Antibody variants against a helical surface of ZapA

The site on the bacterial cell division protein ZapA is mostly helical, with acidic and basic side chains crowded around a few hydrophobic ones. An antibody Fv has to cover the nonpolar patches while making up for the water it strips from their charged neighbours.

Target sequence: MSIETVEITILDKVYRIQSPANEQETLKKAAVYLDEKMREIRNASRSLESDRVAVLAALNICHELFERNQQADTAQKIGQALQILTTKIDKALAN

Starting Fv: VH: QVQLVQSGAEVKKPGASVKVSCKAFGYSITYSAMHWVRQAPGQGLEWVGWILPGFDNTNYAQKFQGRVTMTRDTSISTAYMELSRLRSDDTAVYYCARLLPGGARSRIWGQGTMVTVSS VL: DIQMTQSPSSVSASVGDRVTIACRASESISKALNWYQQRPGKAPQLLIYAAEFLQSGVPSRFSGSGSGTDFTLTINSLQPEDFATYYCQQYYDGDYTFGGGTKLEIK

Predicted starting complex, target first:
């Protein structure tokens, strides 16, 4: 596994990050996602300091993560219920 | 499931105002910008503006400055766009949209609201 | 506002062809550019974000490139479902603007 330096740009600033070669694409996509979030917040209030912009972007990302986890849990519960019903129908048809 | 559901079609006379609603299901509107985009019949897409509901901050395209107002009610996950002093060239389908990058679940469009301005 | 100029305004092409659509910004927008596909009567759908990244579920025959002011959407080996209108859209500096669109028609 080779470690390479990857350049990413967030709010027009360049960052150099060490990354395994097989993780570079994911890192670049994460940087794009973060950059877009920070631009929304910065453009909403141009007087915000960049560290406040970063914190608010991180909170937005955390909130989206929790929403996705909650939706995934609901989908899993629905899937389990459907499996139980499918099994009961299959048993009824086999007899 | 994440959805944006808009209010129904409107017919207005020149000089009137219209207010279109956009209700979000499956996510909180507080932390993401809500965009409004319109499309006149047979024409291209035109960005109207956005609201960032948690800050009650807006940004409008220069063309609409002074005629558009975007608001929200976060308690019912609903965004609004009001366009005043309507004229016939405001006839268009108006979309609300979440235009953030990411997977399909984070970038969605409402079904559109036809606003017709005729005398 | 940043102006987005899209060319050509329409293209006639056959299934299997390779098509290239250009988008030019009036000032540098770095890579802050999206590409959308719109079928008649439907809301637009995201194809490419940040100039080069395929949105989830988009076929690999679509690709995007560019930075600064000049951007390109390429469709390799056109399929029947690819005949639609394509828009670029910038998001660099708070004012989101769309290109005028490119209608891709069956020849």
């Amino acid at each position: 596994m080779s470690i390479e330096t990857v350049e990413i740009t967030i709010l027009d600033k360049v960052y150099r990050i060490q990354s395994p070669a097989n993780e570079q694409e994911t890192l670049k996509k994460a940087a794009v996602y973060l950059d877009e979030k920070m631009r929304e917040i910065r453009n909403a209030s141009r007087s915000l300091e960049s560290d406040r912009v970063a914190v608010l972007a991180a909170l937005n990302i955390c909130h989206e993560l929790f929403e996705r986890n909650q939706q995934a849990d609901t989908a899993q519960k629905i899937g389990q219920a459907l499996q139980i019903l499918t099994t009961k129908i299959d048993k009824a048809l086999a007899n | 499931q994440v959805q944006l559901v808009q209010s129904g079609a409107e017919v207005k006379k020149p000089g009137a105002s219209v207010k279109v609603s956009c209700k979000a299901f499956g996510y909180s509107i507080t932390y993401s910008a809500m965009h409004w985009v319109r499309q006149a019949p047979g024409q291209g897409l035109e960005w109207v503006g956005w609201i960032l509901p948690g800050f009650d901050n807006t940004n409008y395209a220069q063309k609409f400055q002074g005629r558009v107002t975007m608001t929200r009610d976060t308690s019912i996950s609903t965004a609004y766009m009001e366009l005043s002093r309507l004229r016939s060239d405001d006839t268009a389908v108006y979309y609300c949209a979440r235009l953030l990058p990411g997977g399909a679940r984070s970038r969605i469009w409402g079904q559109g609201t036809m606003v017709t301005v005729s005398s | 506002d940043i102006q987005m100029t899209q060319s050509p305004s329409s293209v006639s092409a056959s299934v299997g062809d390779r098509v290239t659509i250009a988008c030019r910004a009036s000032e540098s927008i770095s890579k802050a550019l999206n590409w959308y596909q719109q079928r008649p009567g439907k809301a637009p759908q995201l194809l490419i974000y940040a100039a080069e990244f395929l949105q989830s579920g988009v076929p690999s025959r679509f690709s995007g490139s560019g930075s600064g002011t000049d951007f390109t959407l390429t469709i390799n080996s056109l399929q029947p479902e690819d005949f639609a209108t394509y828009y670029c859209q910038q998001y660099y500096d708070g004012d989101y603007t769309f290109g005028g669109g490119t209608k891709l028609e069956i020849k």

Every structure and outcome here comes from computation, and nothing is measured at the bench. H: and L: mark the antibody's heavy and light chains, each numbered sequentially, and unprefixed residues belong to ZapA. Each design is compared with the parent, the best sequence so far.

Design 1. H:A33Y + L:Y91H + L:D93N. L:Y91 lies against E36 and hydrogen-bonds to it, while H:A33 only grazes E40 and L:D93 brushes N43. The combination scores below the parent and is dropped. No reliable pose emerges. Crowding near E40 or a poorer fit at E36 could be responsible, but the replacements cannot be judged separately.

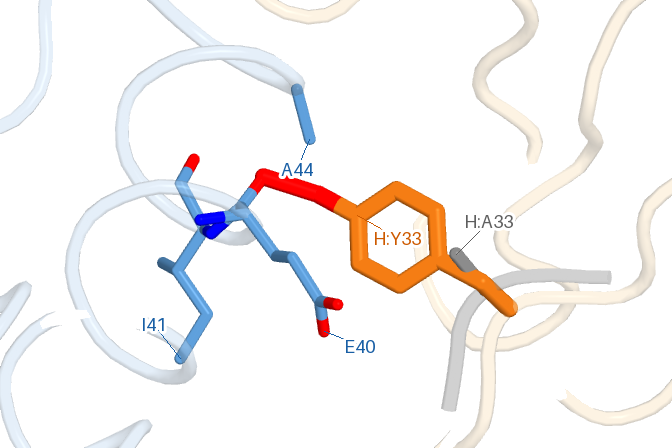
H:A33Y near E40, I41 and A44, with the old side chain gray, the new one orange and target residues blue. The close-ups each come from a single predicted structure, whose polar contacts are dashed; a bond that most other predictions lack is treated as absent in the text.

Design 2. H:R105L replaces a CDR-H3 arginine that hydrogen-bonds to Q71. This is predicted to weaken binding, so arginine stays. The complex cannot be placed with confidence, but a purely aliphatic side chain may be a poor match for these polar surroundings.

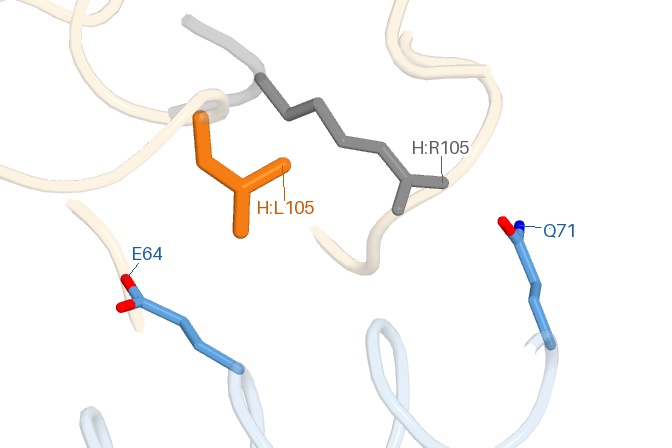
H:R105L with E64 and Q71.

Design 3. H:S28G + H:F55V + L:F53D. The H:S28 backbone hydrogen-bonds to E67, H:F55 rests on L56, and L:F53 covers K28, K29 and V32. The modelled interface deteriorates, and the parent stands. The new arrangement is uncertain. Removing both rings plausibly costs nonpolar contact, though no single replacement can be blamed.

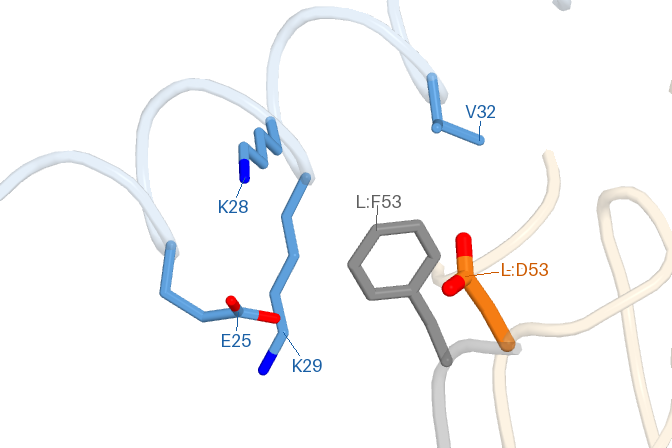
L:F53D with E25, K28, K29 and V32.

Design 4. H:R107D reverses the charge of a CDR-H3 residue that forms a salt bridge with E36. The replacement is expected to reduce affinity and is set aside. There is no dependable pose, but exchanging an ion pair for neighbouring carboxylates is a likely cause.

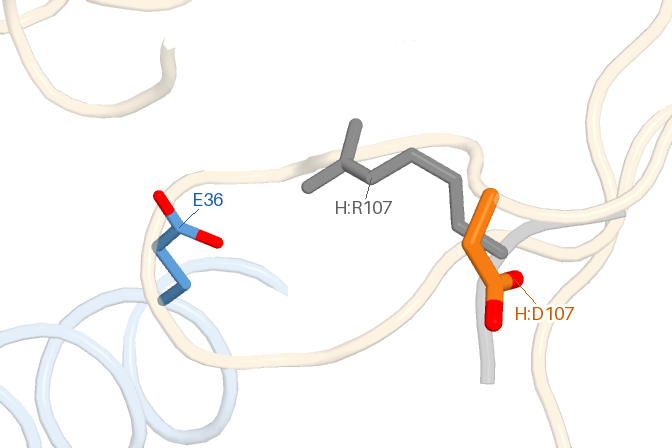
H:R107D beside E36, with the variant laid onto the parent's pose.

Design 5. L:Y92W alters a CDR-L3 tyrosine that sits against D12 and R39, hydrogen-bonding to D12 through its hydroxyl and to R39 through its backbone. The design scores below the parent and is discarded. Its contacts are unresolved; the larger indole probably cannot reproduce the bond to D12.

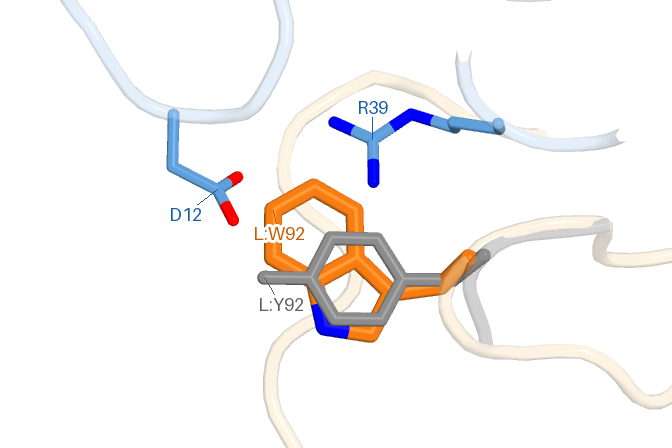
L:Y92W with D12 and R39.

Design 6. H:N57L changes a CDR-H2 asparagine that touches A44 and hydrogen-bonds to its backbone. Predicted binding is about the same, so the parent remains. Leucine still touches A44 but loses the bond, and the H:Y31 backbone bond to N60 also goes. K37 is no longer close to H:L100 or the like-charged H:R98, so relieved repulsion may offset the losses.

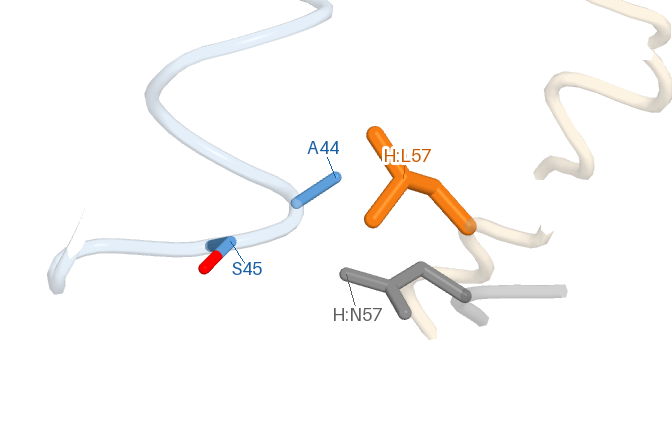
H:N57L with A44 and S45.

Design 7. L:F53L removes the CDR-L2 ring that spans K28, K29 and V32. It is predicted to diminish binding, and phenylalanine is retained. The pose is unclear, but hydrophobicity alone seems insufficient: a flat ring may cover the valine and the lysines' hydrocarbon stems better than a branched chain.

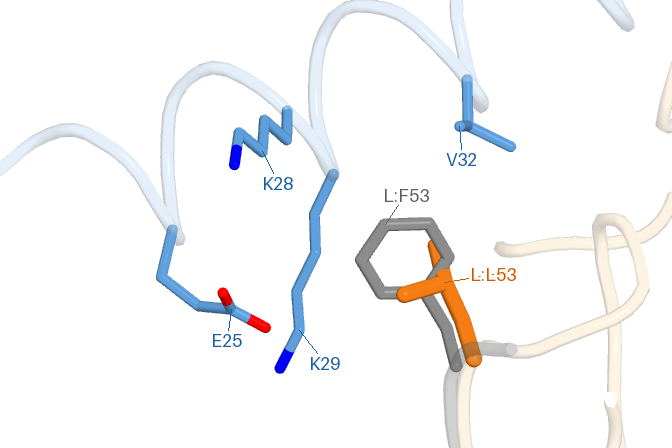
L:F53L with E25, K28, K29 and V32.

Design 8. H:P101G replaces a CDR-H3 proline nestled against Y33 and E36. It scores about level with the parent and is not adopted. The glycine backbone hydrogen-bonds to E36, and H:S32 gains a bond to K37. Glycine has the amide hydrogen that proline lacks, so new polar contacts may balance the lost packing.

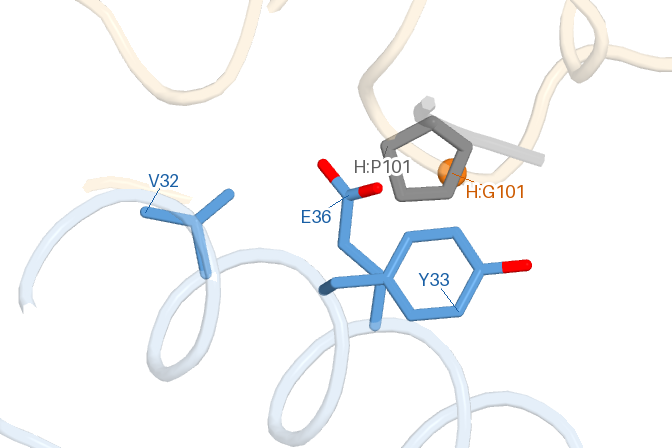
H:P101G with V32, Y33 and E36.

Design 9. H:Y31H + H:H35N + H:L100Y. H:Y31 contacts N60 and H63, with a backbone bond to N60; H:H35 grazes E40; and H:L100 leans on K37 and E40. Expected affinity hardly moves, and the parent is kept. H:Y100 spreads over E36, K37 and E40 and bonds to the K37 backbone, but H:H31 makes only glancing contacts and H:N35 no steady ones. The H:R98 salt bridge to E64 also disappears, so gains and losses may cancel.

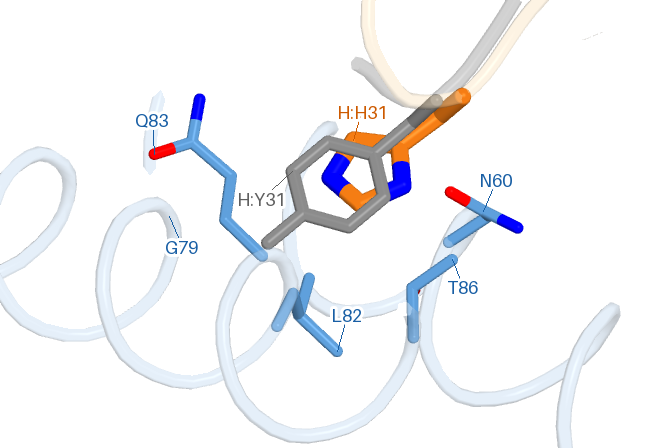
H:Y31H with N60, G79, L82, Q83 and T86, with the parent laid onto the new pose.

Design 10. L:D93T removes a CDR-L3 charge that only brushes N43. The modelled interface is neither better nor worse, so aspartate stays. The threonine backbone hydrogen-bonds to N43, but this added contact brings no evident benefit.

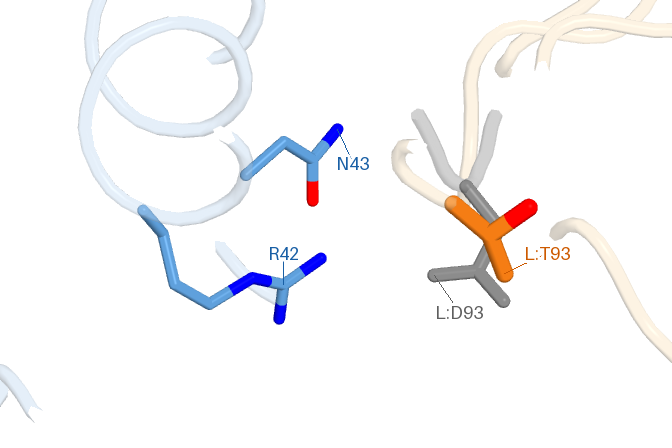
L:D93T with R42 and N43.

Design 11. H:P101Y puts a large aromatic residue where proline meets Y33 and E36. Binding is predicted to weaken, and the design is dropped. No trustworthy pose is available. Since glycine is tolerated, excess bulk is a likelier cause than the loss of proline's rigidity.

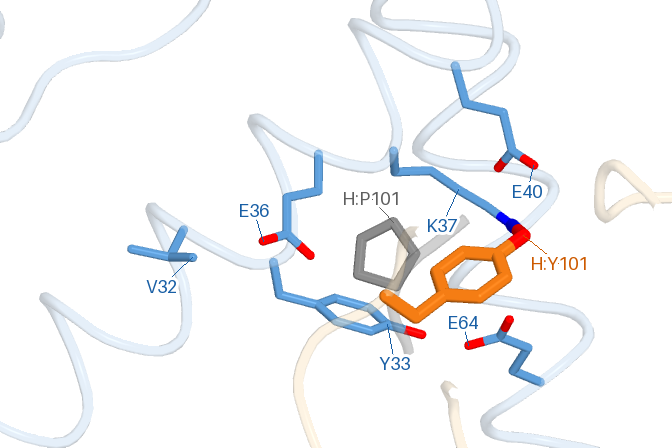
H:P101Y with V32, Y33, E36, K37, E40 and E64.

Design 12. L:Y92I exchanges the tyrosine that engages D12 and R39 for a branched hydrocarbon. This is expected to reduce affinity, leaving the parent in place. The geometry is uncertain, but isoleucine and tryptophan both lack the phenolic hydroxyl, which suggests that this group, on a ring of the right size, matters.

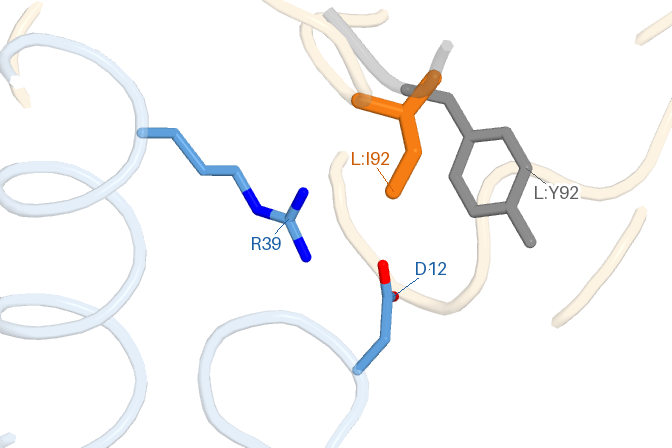
L:Y92I with D12 and R39.

Design 13. H:N57S shortens the side chain that touches A44 and bonds to its backbone. The design scores above the parent and takes its place. Serine keeps both interactions and H:F55 now reaches A44, while the H:Y31 bond to N60 and the H:L100 contact with K37 are lost. A smaller polar residue may let CDR-H2 settle more comfortably against the helix end.

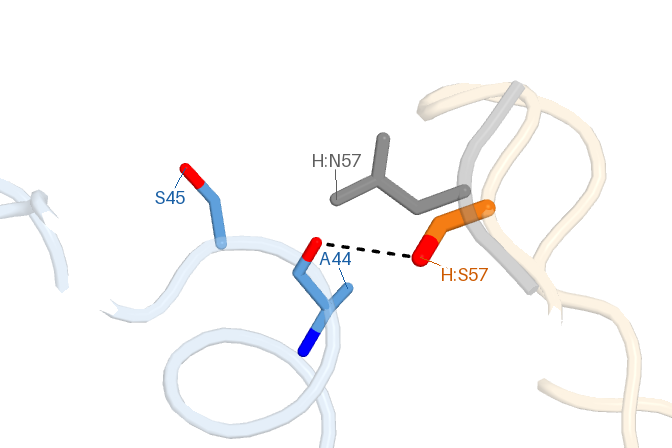
H:N57S with A44 and S45.

Design 14. H:W50Y + H:P101G + H:R105Y. In the current parent, H:W50 covers N43 and A44, H:P101 touches E36, and H:R105 forms a salt bridge with E67. Together the replacements are predicted to boost binding, and all are carried forward. H:Y50 contacts E40 and A44 and hydrogen-bonds to the E40 backbone, the H:G101 backbone bonds to E36, and H:Y105 lies along E64 and R68. Nearby, H:H35 gains a bond to E40 and H:L52 reaches I41, while H:S57 loses its bond and H:F55 leaves I41 and A44. Better pairing around E36 and E40 may explain the gain, but no replacement earns individual credit; H:P101G alone makes no clear difference in design 8.

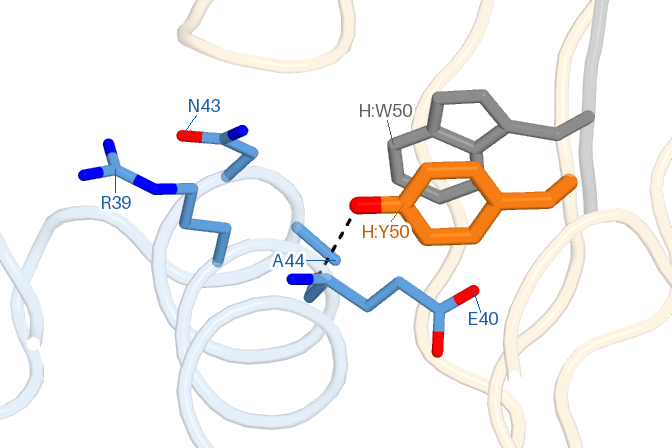
H:W50Y with R39, E40, N43 and A44.

Design 15. L:A50W greatly enlarges a CDR-L2 residue resting on V32. Predicted binding is essentially unchanged, so alanine stays. Tryptophan reaches D35 as well as V32, but L:F53 loses touch with K28, perhaps trading one contact for another.

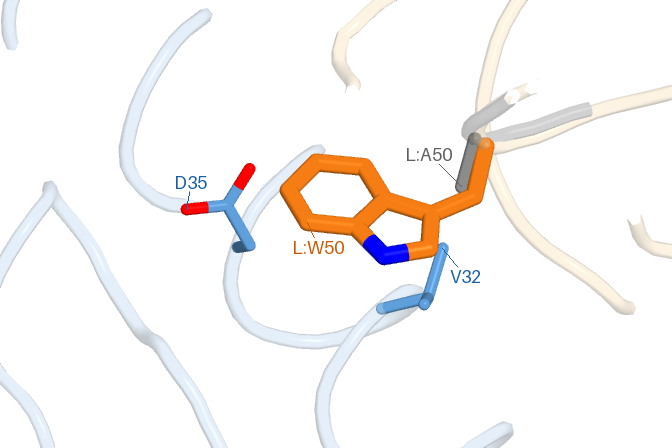
L:A50W with V32 and D35.

Design 16. H:G54E adds an acidic side chain at a CDR-H2 position with no consistent target contact. The replacement is expected to enhance affinity and is kept. Glutamate hydrogen-bonds to N60 and H63, apparently reaching donors that glycine leaves unused. H:Y31 regains its backbone bond to N60, H:F55 returns to I41 and L:D93 pairs with R42, although H:L52 leaves A44 and H:R98 loses its salt bridge to E64.

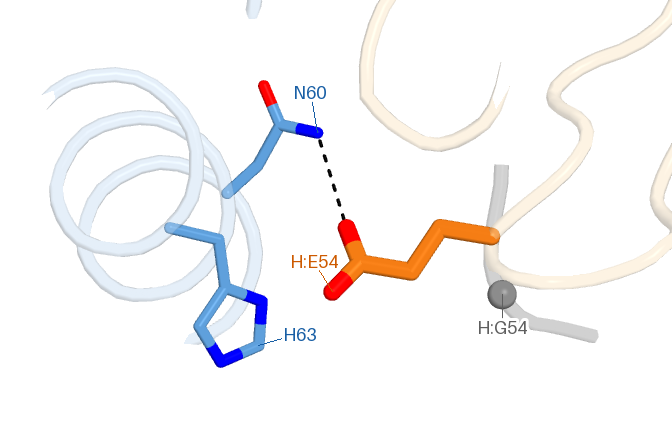
H:G54E with N60 and H63.

The best overall is design 16, which carries H:W50Y + H:G54E + H:N57S + H:P101G + H:R105Y. It scores far above the start, and its interface is predicted with moderate confidence.

Final Fv: VH: QVQLVQSGAEVKKPGASVKVSCKAFGYSITYSAMHWVRQAPGQGLEWVGYILPEFDSTNYAQKFQGRVTMTRDTSISTAYMELSRLRSDDTAVYYCARLLGGGAYSRIWGQGTMVTVSS VL: DIQMTQSPSSVSASVGDRVTIACRASESISKALNWYQQRPGKAPQLLIYAAEFLQSGVPSRFSGSGSGTDFTLTINSLQPEDFATYYCQQYYDGDYTFGGGTKLEIK

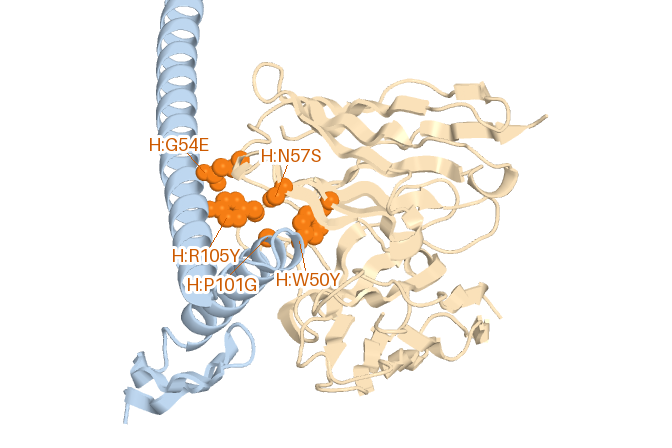
The final complex, with ZapA pale blue, the antibody pale orange and side chains that differ from the start as orange spheres.

The predictions favor a binder that gives ZapA's central acids polar partners. E36 takes a positive charge from H:R107 and backbone bonds from H:G101 and H:G102, with L:Y91 and H:L100 packed around it. E40 bonds to H:H35 through its side chain and to H:Y50 through its backbone. In CDR-H2, the favored residues include a small polar one at H:57 and a long hydrogen-bond acceptor at H:54, facing N60 and H63.

Aromatic rings surround this centre: L:F53 over K28, K29 and V32, L:Y92 at D12 and R39, H:F55 on I41 and L56, and H:Y105 against Y33 and R68. Of these, only L:F53 and L:Y92 are supported by single replacements.

The predictions argue against an acid at H:107, a bulky ring at H:101, leucine at H:105 or L:53, and tryptophan or isoleucine at L:92. Extra contact alone, as with tryptophan at L:50, is not enough to strengthen predicted binding.